# A nanobody against the protein component of ribonuclease P

The starting nanobody sits on a strongly basic face of its target, the ribonuclease P protein component from a PVC-group bacterium. Whether a mutation strengthens, weakens or maintains binding is assessed by computation, and the structures are likewise computed rather than measured.

Target sequence: MSTRLPGAKYRSVFDSGRVLKGRLMSAWVVRKPDAGRQAGVVVSKKSFHDAVDRNRAKRIMREAFRLSVDQVPGDSDWVLVGRSSLRGKKVADVAAELRWMCGRC

Starting design: QVQLVETGGGLVQPGGSLKLSCAASGSTSSIYEMGWYRQAPGKQRELVATMTYTGLTDSEDSVKGRFTISRDNAKNTVYLQMNSLKPEDTAVYYCNAEGADYGDDEYWGQGTQVTVSS

Here is the predicted structure of the unmutated complex.
Amino acid sequence: MSTRLPGAKYRSVFDSGRVLKGRLMSAWVVRKPDAGRQAGVVVSKKSFHDAVDRNRAKRIMREAFRLSVDQVPGDSDWVLVGRSSLRGKKVADVAAELRWMCGRC
Amino acid sequence: QVQLVETGGGLVQPGGSLKLSCAASGSTSSIYEMGWYRQAPGKQRELVATMTYTGLTDSEDSVKGRFTISRDNAKNTVYLQMNSLKPEDTAVYYCNAEGADYGDDEYWGQGTQVTVSS
Repeated sequence: MSTRLPGAKYRSVFDSGRVLKGRLMSAWVVRKPDAGRQAGVVVSKKSFHDAVDRNRAKRIMREAFRLSVDQVPGDSDWVLVGRSSLRGKKVADVAAELRWMCGRC
Repeated sequence: QVQLVETGGGLVQPGGSLKLSCAASGSTSSIYEMGWYRQAPGKQRELVATMTYTGLTDSEDSVKGRFTISRDNAKNTVYLQMNSLKPEDTAVYYCNAEGADYGDDEYWGQGTQVTVSS
């Protein structure tokens, strides 16, 4: 039910995931039988210097993933890395990019 | 929970070098970004250098070319190689770690003193 990637899975997704590069974010994606439509979200201090901005960017990516879950492969786990271009964007913008990514994984 | 332990601080002459280490223990698999801040007496804590799990780095302009951040992911350890040290680098240096997801997962070490003095 939860779309939140457990903390224990972040490193395996980063280490073995296929990278999809979008305009607003990059995604690491693994496809495996025990994965299940979950995403972690990260931003860097280089891209978002203010903690408030980092928290907003994470929140937007998290909500966009939740809204797009019908299009996410059922055997996939994700980590989404927000780029600075995400600043000022809305949930709908991120969801559109996620749909694009889901067509390519 | 994550615990951060800094080592490597000390007294050094101007022009000298030090290497700081910060080892993370506990629930470390969700840590995305680690780095170093410093605070001199009477000043605000400032960012020195950071590195993400994927190797993206950033550093304050005043230390570029002199300080190098590196990471050993197997040991959950970040290092700060400090060369050409100046008296103005004197500060308490703090290790910082930021978790990947839930926005309040930020951790700080207790700090290690670096003193650059003749």

Both chains are numbered sequentially, without an antibody numbering scheme. CDR1 lies along the target helix bearing Gly7, Arg11 and Phe14, while CDR2 reaches from that helix to target Lys46. The binder's Glu33, Tyr37, Asn96, Glu98 and Glu106 surround target Lys45. In CDR3, Glu98 also pairs with target Arg54 and Lys58, and Asp101 with target Arg4 and Arg62.

Each candidate is compared with the parent, the best design so far. Mutations are always in the binder.

## CDR3 and the helix beside CDR1

The first candidate, Gly103→Asp/Asp104→Gly, is computed to be favorable and becomes the parent. Gly103 only grazed target Asn55, and neither new residue holds a lasting contact. Shifting the acid may suit the basic surroundings or alter the loop's shape, but the contacts do not explain the gain.

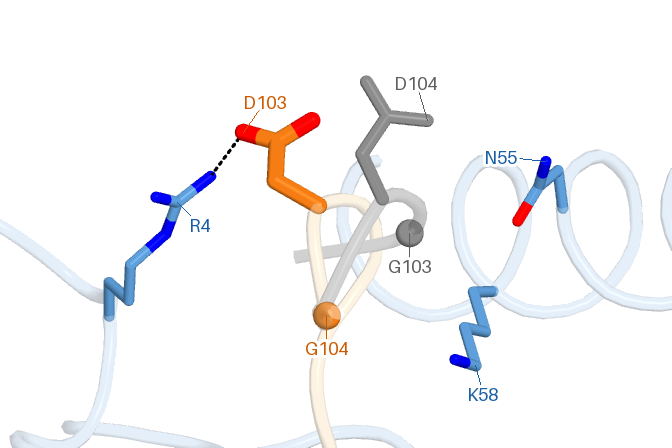
Gly103→Asp/Asp104→Gly near target Arg4, Asn55 and Lys58, with old side chains gray, new ones orange and target residues blue. Dashes in these pictures mark polar contacts in a single prediction; the text counts only contacts that most of the models share.

With Ser29→Asn/Asn96→His, predicted binding is greatly reduced. Ser29 hydrogen-bonded to the backbone of target Gly7, and Asn96 to target Lys45. The candidate cannot be placed reliably, so their fate is unknown, although a bulkier histidine could crowd the lysine.

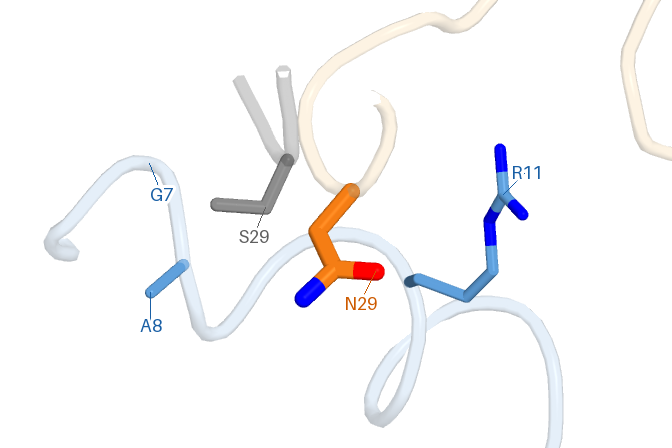
Ser29→Asn beside target Gly7, Ala8 and Arg11.

Leu56→His/Ala100→Tyr ranks far worse. His56 keeps little of the leucine's contact with target Lys46. Where Ala100 met only target Tyr10, the tyrosine also reaches Arg11, Phe14 and Val42. Meanwhile, binder Ser29 and Ser30 lose target Gly7, and binder Tyr32 loses target Val43, suggesting that the added ring displaces CDR1.

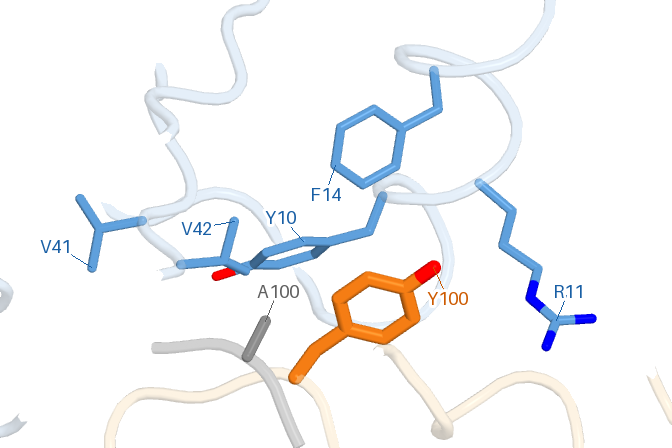
Ala100→Tyr among target Tyr10, Arg11, Phe14 and Val42.

Ser30→Thr/Glu106→Ile leaves predicted binding essentially unchanged. Ser30 simply rested on target Gly7, whereas the threonine hydrogen-bonds to the backbone of Gly7 and Arg11 and lies against Tyr10. Ile106, however, gives up the salt bridge to target Lys45. Gains and losses may cancel, and the parent is retained.

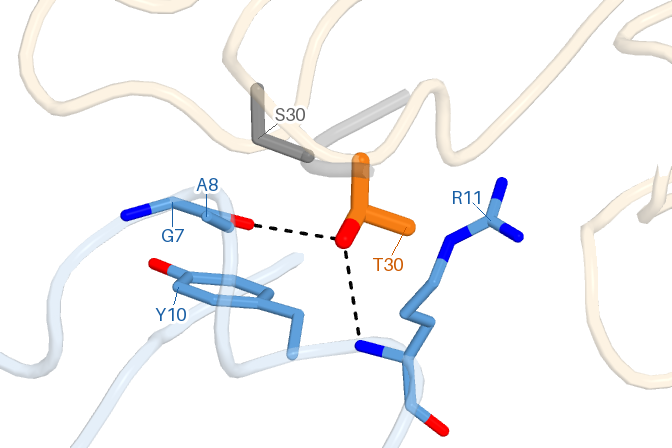
Ser30→Thr beside target Gly7, Tyr10 and Arg11.

Predicted affinity rises with Thr28→Val/Tyr102→Gly, and both mutations are carried forward. Position 28 bonds to target Arg11 through its backbone, which valine does equally well. Tyr102 lay against target Arg59, while the glycine only brushes Arg4 and Arg62. A more flexible CDR3 may settle more easily, though no new contact accounts for the improvement.

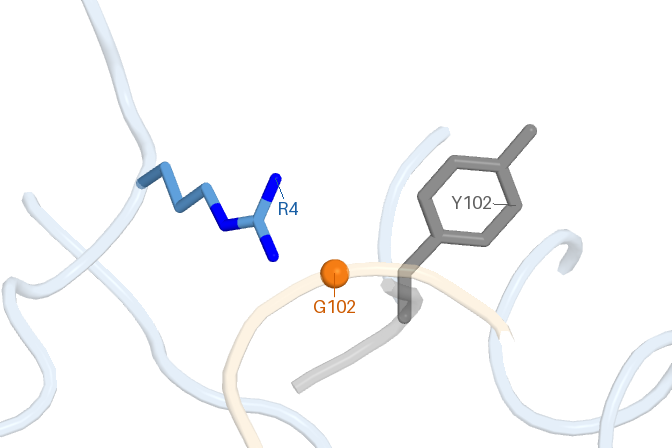
Tyr102→Gly near target Arg4, with the old binder laid onto the new pose.

Thr57→His/Asp101→His is expected to be a much weaker binder. Position 57 remains at the fringe of target Lys46. Asp101, by now only loosely touching the target's N-terminal residues, gives way to a histidine that hydrogen-bonds to target Arg4. Losing negative charge near this basic patch may outweigh the new bond.

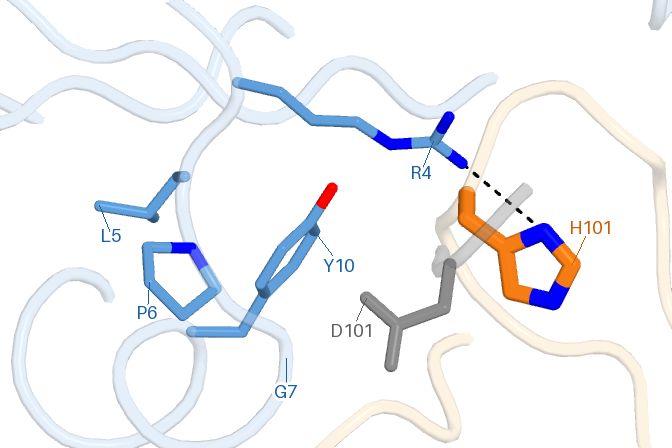
Asp101→His near target Arg4, Leu5 and Tyr10.

## CDR1, CDR2 and the target loop around Lys45

Ser29→Ile/Leu56→Thr is computed to be strongly unfavorable. In the parent, these residues lie against target Ala8 and Lys46, respectively. Both replacements branch close to the backbone and might fit poorly, but the modelled complex is too uncertain to show a cause.

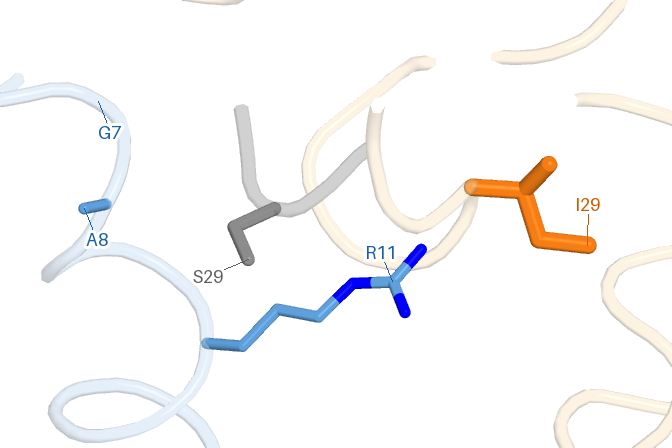
Ser29→Ile near target Gly7, Ala8 and Arg11, with the variant laid onto the earlier design's pose.

Predicted affinity falls sharply with Val28→Leu/Tyr32→Leu. The backbone bond from position 28 to target Arg11 survives. Tyr32 spanned target Phe14, Val42, Val43 and Ser44, but leucine reaches only Tyr10 and Phe14, and binder Glu33 and Leu56 also lose contacts with the target loop. The long aromatic side chain probably helps seat the binder across helix and loop.

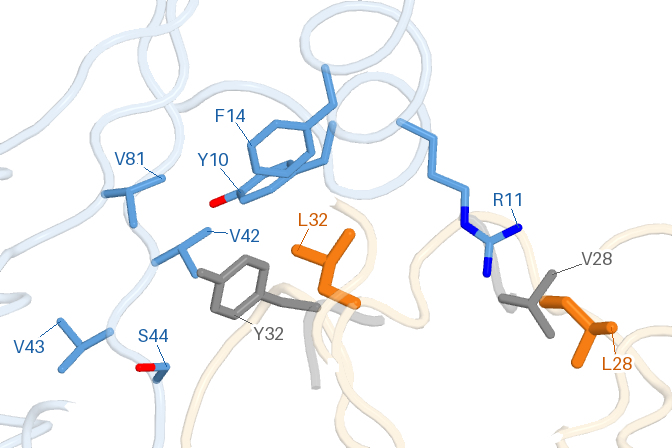
Tyr32→Leu/Val28→Leu with target Tyr10, Arg11, Phe14 and Val42 to Ser44.

Leu56→Asp/Asp103→Asn ranks about level with the parent and is not adopted. Asp56 lets go of target Lys46, and position 103 has no stable partner before or after. The leucine's contact thus appears dispensable, at least when an acid replaces it and net charge is conserved.

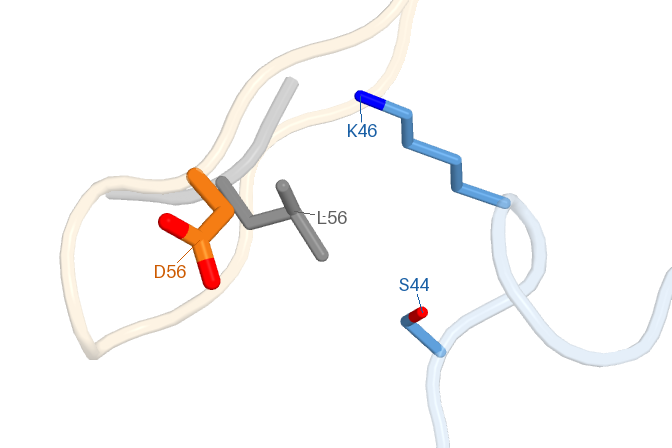
Leu56→Asp near target Ser44 and Lys46.

For Glu33→Asp/Gly99→Glu, predicted binding is much reduced. The shorter Asp33 still bonds to the backbone of target Lys45 but no longer rests on Ser44. Glu99, like the glycine, scarcely reaches target Lys58, and its neighbor Glu98 loses salt bridges to target Lys45 and Lys58. Added negative charge seems of little use if it disturbs existing pairs.

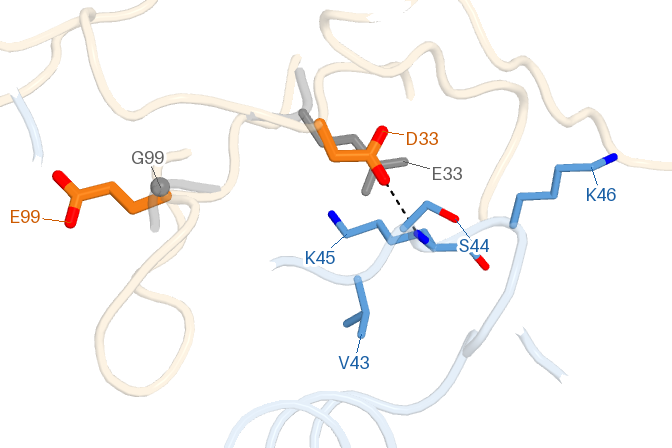
Glu33→Asp/Gly99→Glu with target Ser44, Lys45 and Lys46.

## The basic patch and Lys46

Gly102→Arg/Asp103→Asn ranks far below the parent and yields no dependable model of the complex. Gly102 sat near target Arg4 and Arg62, where another arginine would plausibly be repelled. Asn103 was tolerated earlier, which points toward Arg102, although here no new acid offsets the lost one.

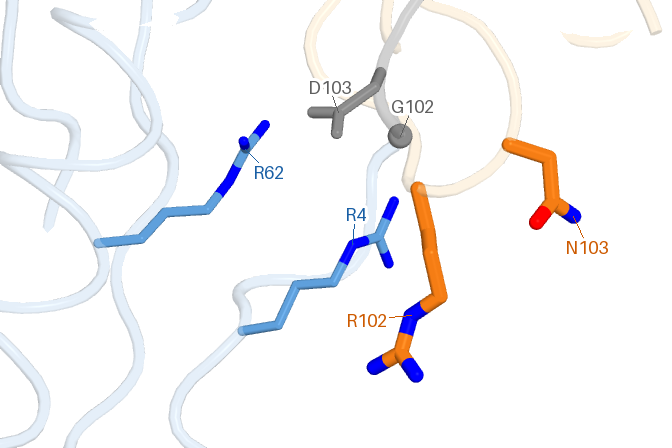
Gly102→Arg/Asp103→Asn near target Arg4 and Arg62.

Leu56→Val/Glu98→Ile is expected to bind far more weakly. Val56 falls away from target Lys46. Glu98 paired with target Lys45, Arg54 and Lys58, whereas isoleucine merely lies against Lys45, and binder Tyr37 and Asn96 lose their hydrogen bonds to that lysine. Removing the carboxylate likely unsettles the whole polar network.

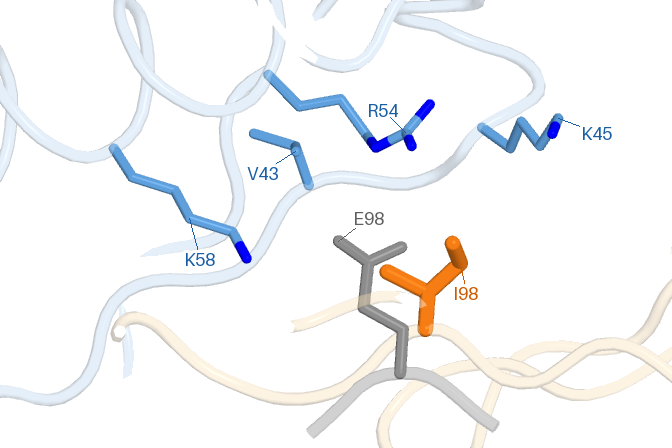
Glu98→Ile among target Lys45, Arg54 and Lys58.

With Thr57→Ile/Asp58→Trp, predicted binding is improved, and this candidate becomes the parent. Position 57 stays marginal. Trp58 lies against target Lys46 as the aspartate did, and framework Leu47 now meets target Lys45. An indole can cover a lysine's aliphatic stem and attract its charge, which may explain the gain, though neither mutation is tested alone.

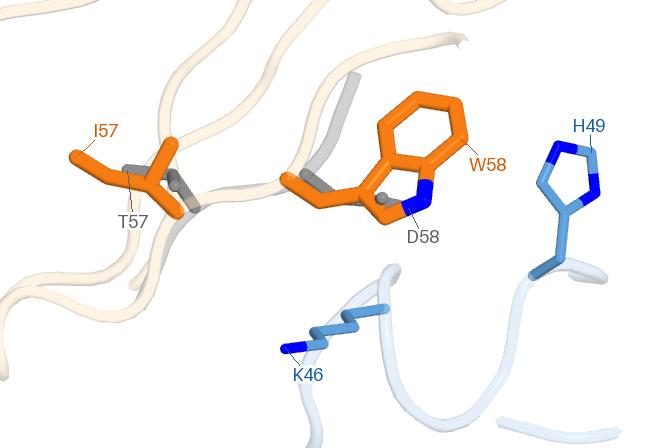
Asp58→Trp/Thr57→Ile near target Lys46 and His49.

Trp58→Asp/Ala100→Gly is computed to be highly unfavorable. The restored aspartate still touches target Lys46, but with less surface. Gly100 trades the alanine's nonpolar contact with target Tyr10 for a backbone hydrogen bond. The result is consistent with a useful tryptophan, but the missing methyl could also matter.

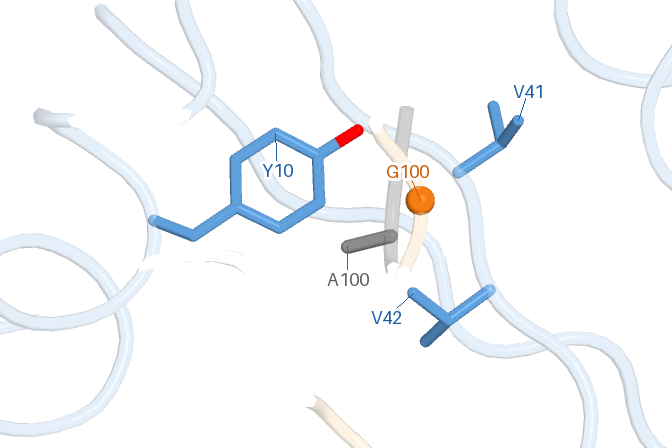
Ala100→Gly beside target Tyr10, Val41 and Val42.

Predicted affinity holds steady with Asp101→Glu/Asp103→Val, so the parent stays. In this parent Asp103 pairs with target Arg4, while Asp101 is only loosely engaged. Val103 drops that salt bridge, but the longer Glu101 takes it over and hydrogen-bonds to target Tyr10. Either position can apparently supply the acid.

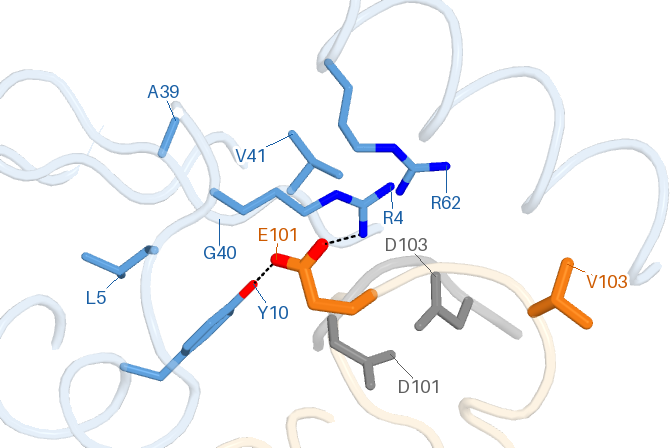
Asp101→Glu/Asp103→Val near target Arg4, Tyr10 and Arg62.

Glu98→Tyr/Gly102→Glu ranks much worse. Tyr98 lies against target Val43, Lys45 and Arg54 and hydrogen-bonds to Lys58, but the salt bridges to Arg54 and Lys58 are gone. Glu102, unlike the glycine, pairs with target Arg4. Together with the isoleucine result, this suggests that neither bulk nor an acid elsewhere replaces Glu98.

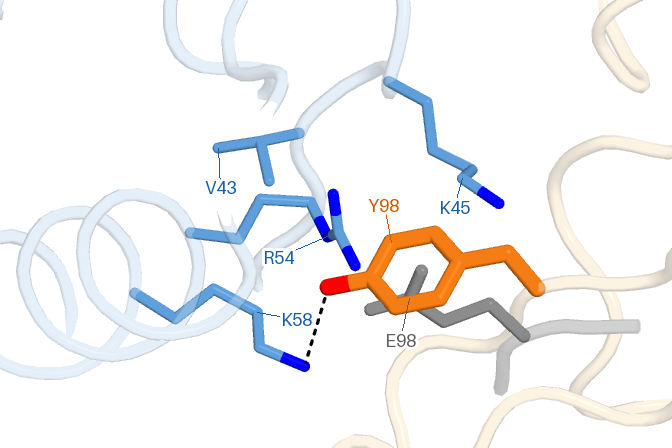
Glu98→Tyr among target Val43, Lys45, Arg54 and Lys58.

## The helix and the rim of the interface

Ser29→Lys/Ile57→Glu makes no clear difference to predicted binding and is set aside. Lys29 loosens the serine's contact with target Ala8 and Arg11, and Glu57 remains peripheral to target Lys46. Both sites seem able to accept a long, charged side chain, so the earlier losses involving position 29 need not reflect a requirement for serine.

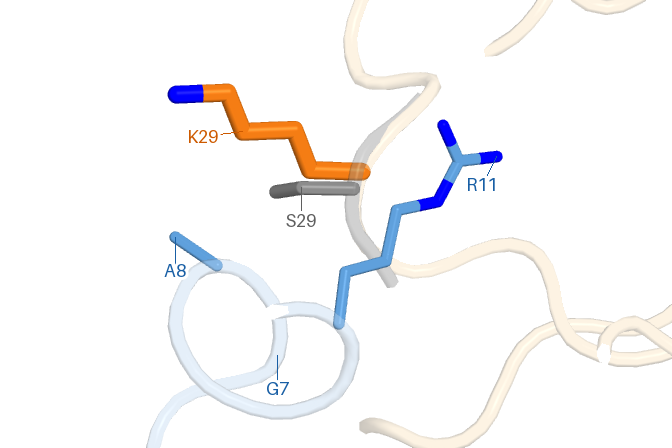
Ser29→Lys near target Gly7, Ala8 and Arg11.

Thr54→Ser/Asp101→Gly causes a large fall in predicted affinity. Without the threonine's methyl group, position 54 loses target Phe14 and Trp28. Gly101 makes new backbone hydrogen bonds to target Val41 and Lys58, but removes the loosely engaged acid. Either the lost nonpolar contact or the lost charge could be responsible.

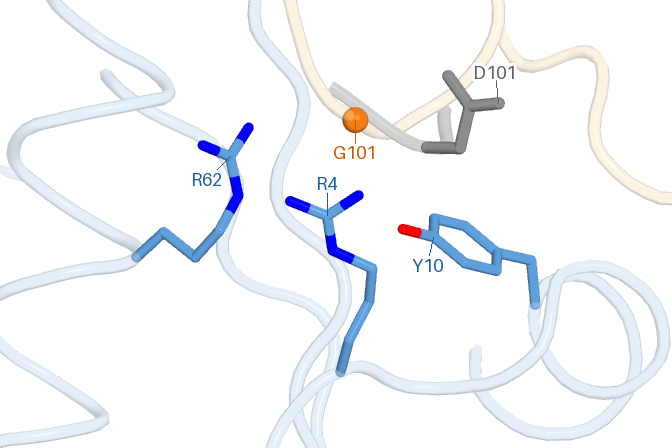
Asp101→Gly near target Arg4, Tyr10 and Arg62.

## What the target wants from a binder

The best design overall carries Thr28→Val/Thr57→Ile/Asp58→Trp/Tyr102→Gly/Gly103→Asp/Asp104→Gly. It ranks far better than the starting design, and its interface is predicted with confidence.

Final design: QVQLVETGGGLVQPGGSLKLSCAASGSVSSIYEMGWYRQAPGKQRELVATMTYTGLIWSEDSVKGRFTISRDNAKNTVYLQMNSLKPEDTAVYYCNAEGADGDGDEYWGQGTQVTVSS

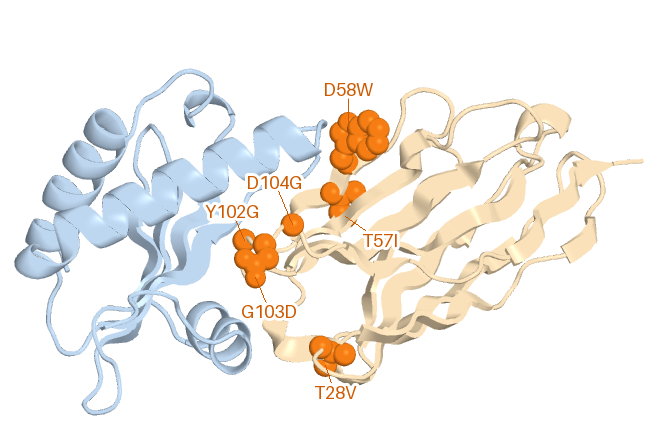
The whole final complex, with the target pale blue, the binder pale orange and side chains that differ from the start as orange spheres.

Because mutations came in pairs, preferences at single positions are inferences. The predictions favor acids placed precisely against the target's basic residues: Glu98 facing Arg54 and Lys58, and an acid at position 101, with that residue or Asp103 reaching Arg4. They also favor preserving the binder's Glu33, Tyr37 and Asn96 around target Lys45.

On the nonpolar surface, the predictions favor Tyr32 across target Phe14 and Val42 to Ser44, Thr54 against target Phe14 and Trp28, and a small alanine at position 100 beside target Tyr10. Binder Tyr53, never varied, also covers this helix and bonds to target Asp15. The preferred design has tryptophan at position 58 against target Lys46 and glycine at position 102, while positions 29, 30, 56, 57 and 106 allow some variation.

The predictions argue against neutral replacements for Glu98 or Asp101, positive charge at position 102, shorter side chains at positions 32, 33 and 54, and bulk at position 100. New contacts are not enough to improve predicted binding when they come at the expense of established ones.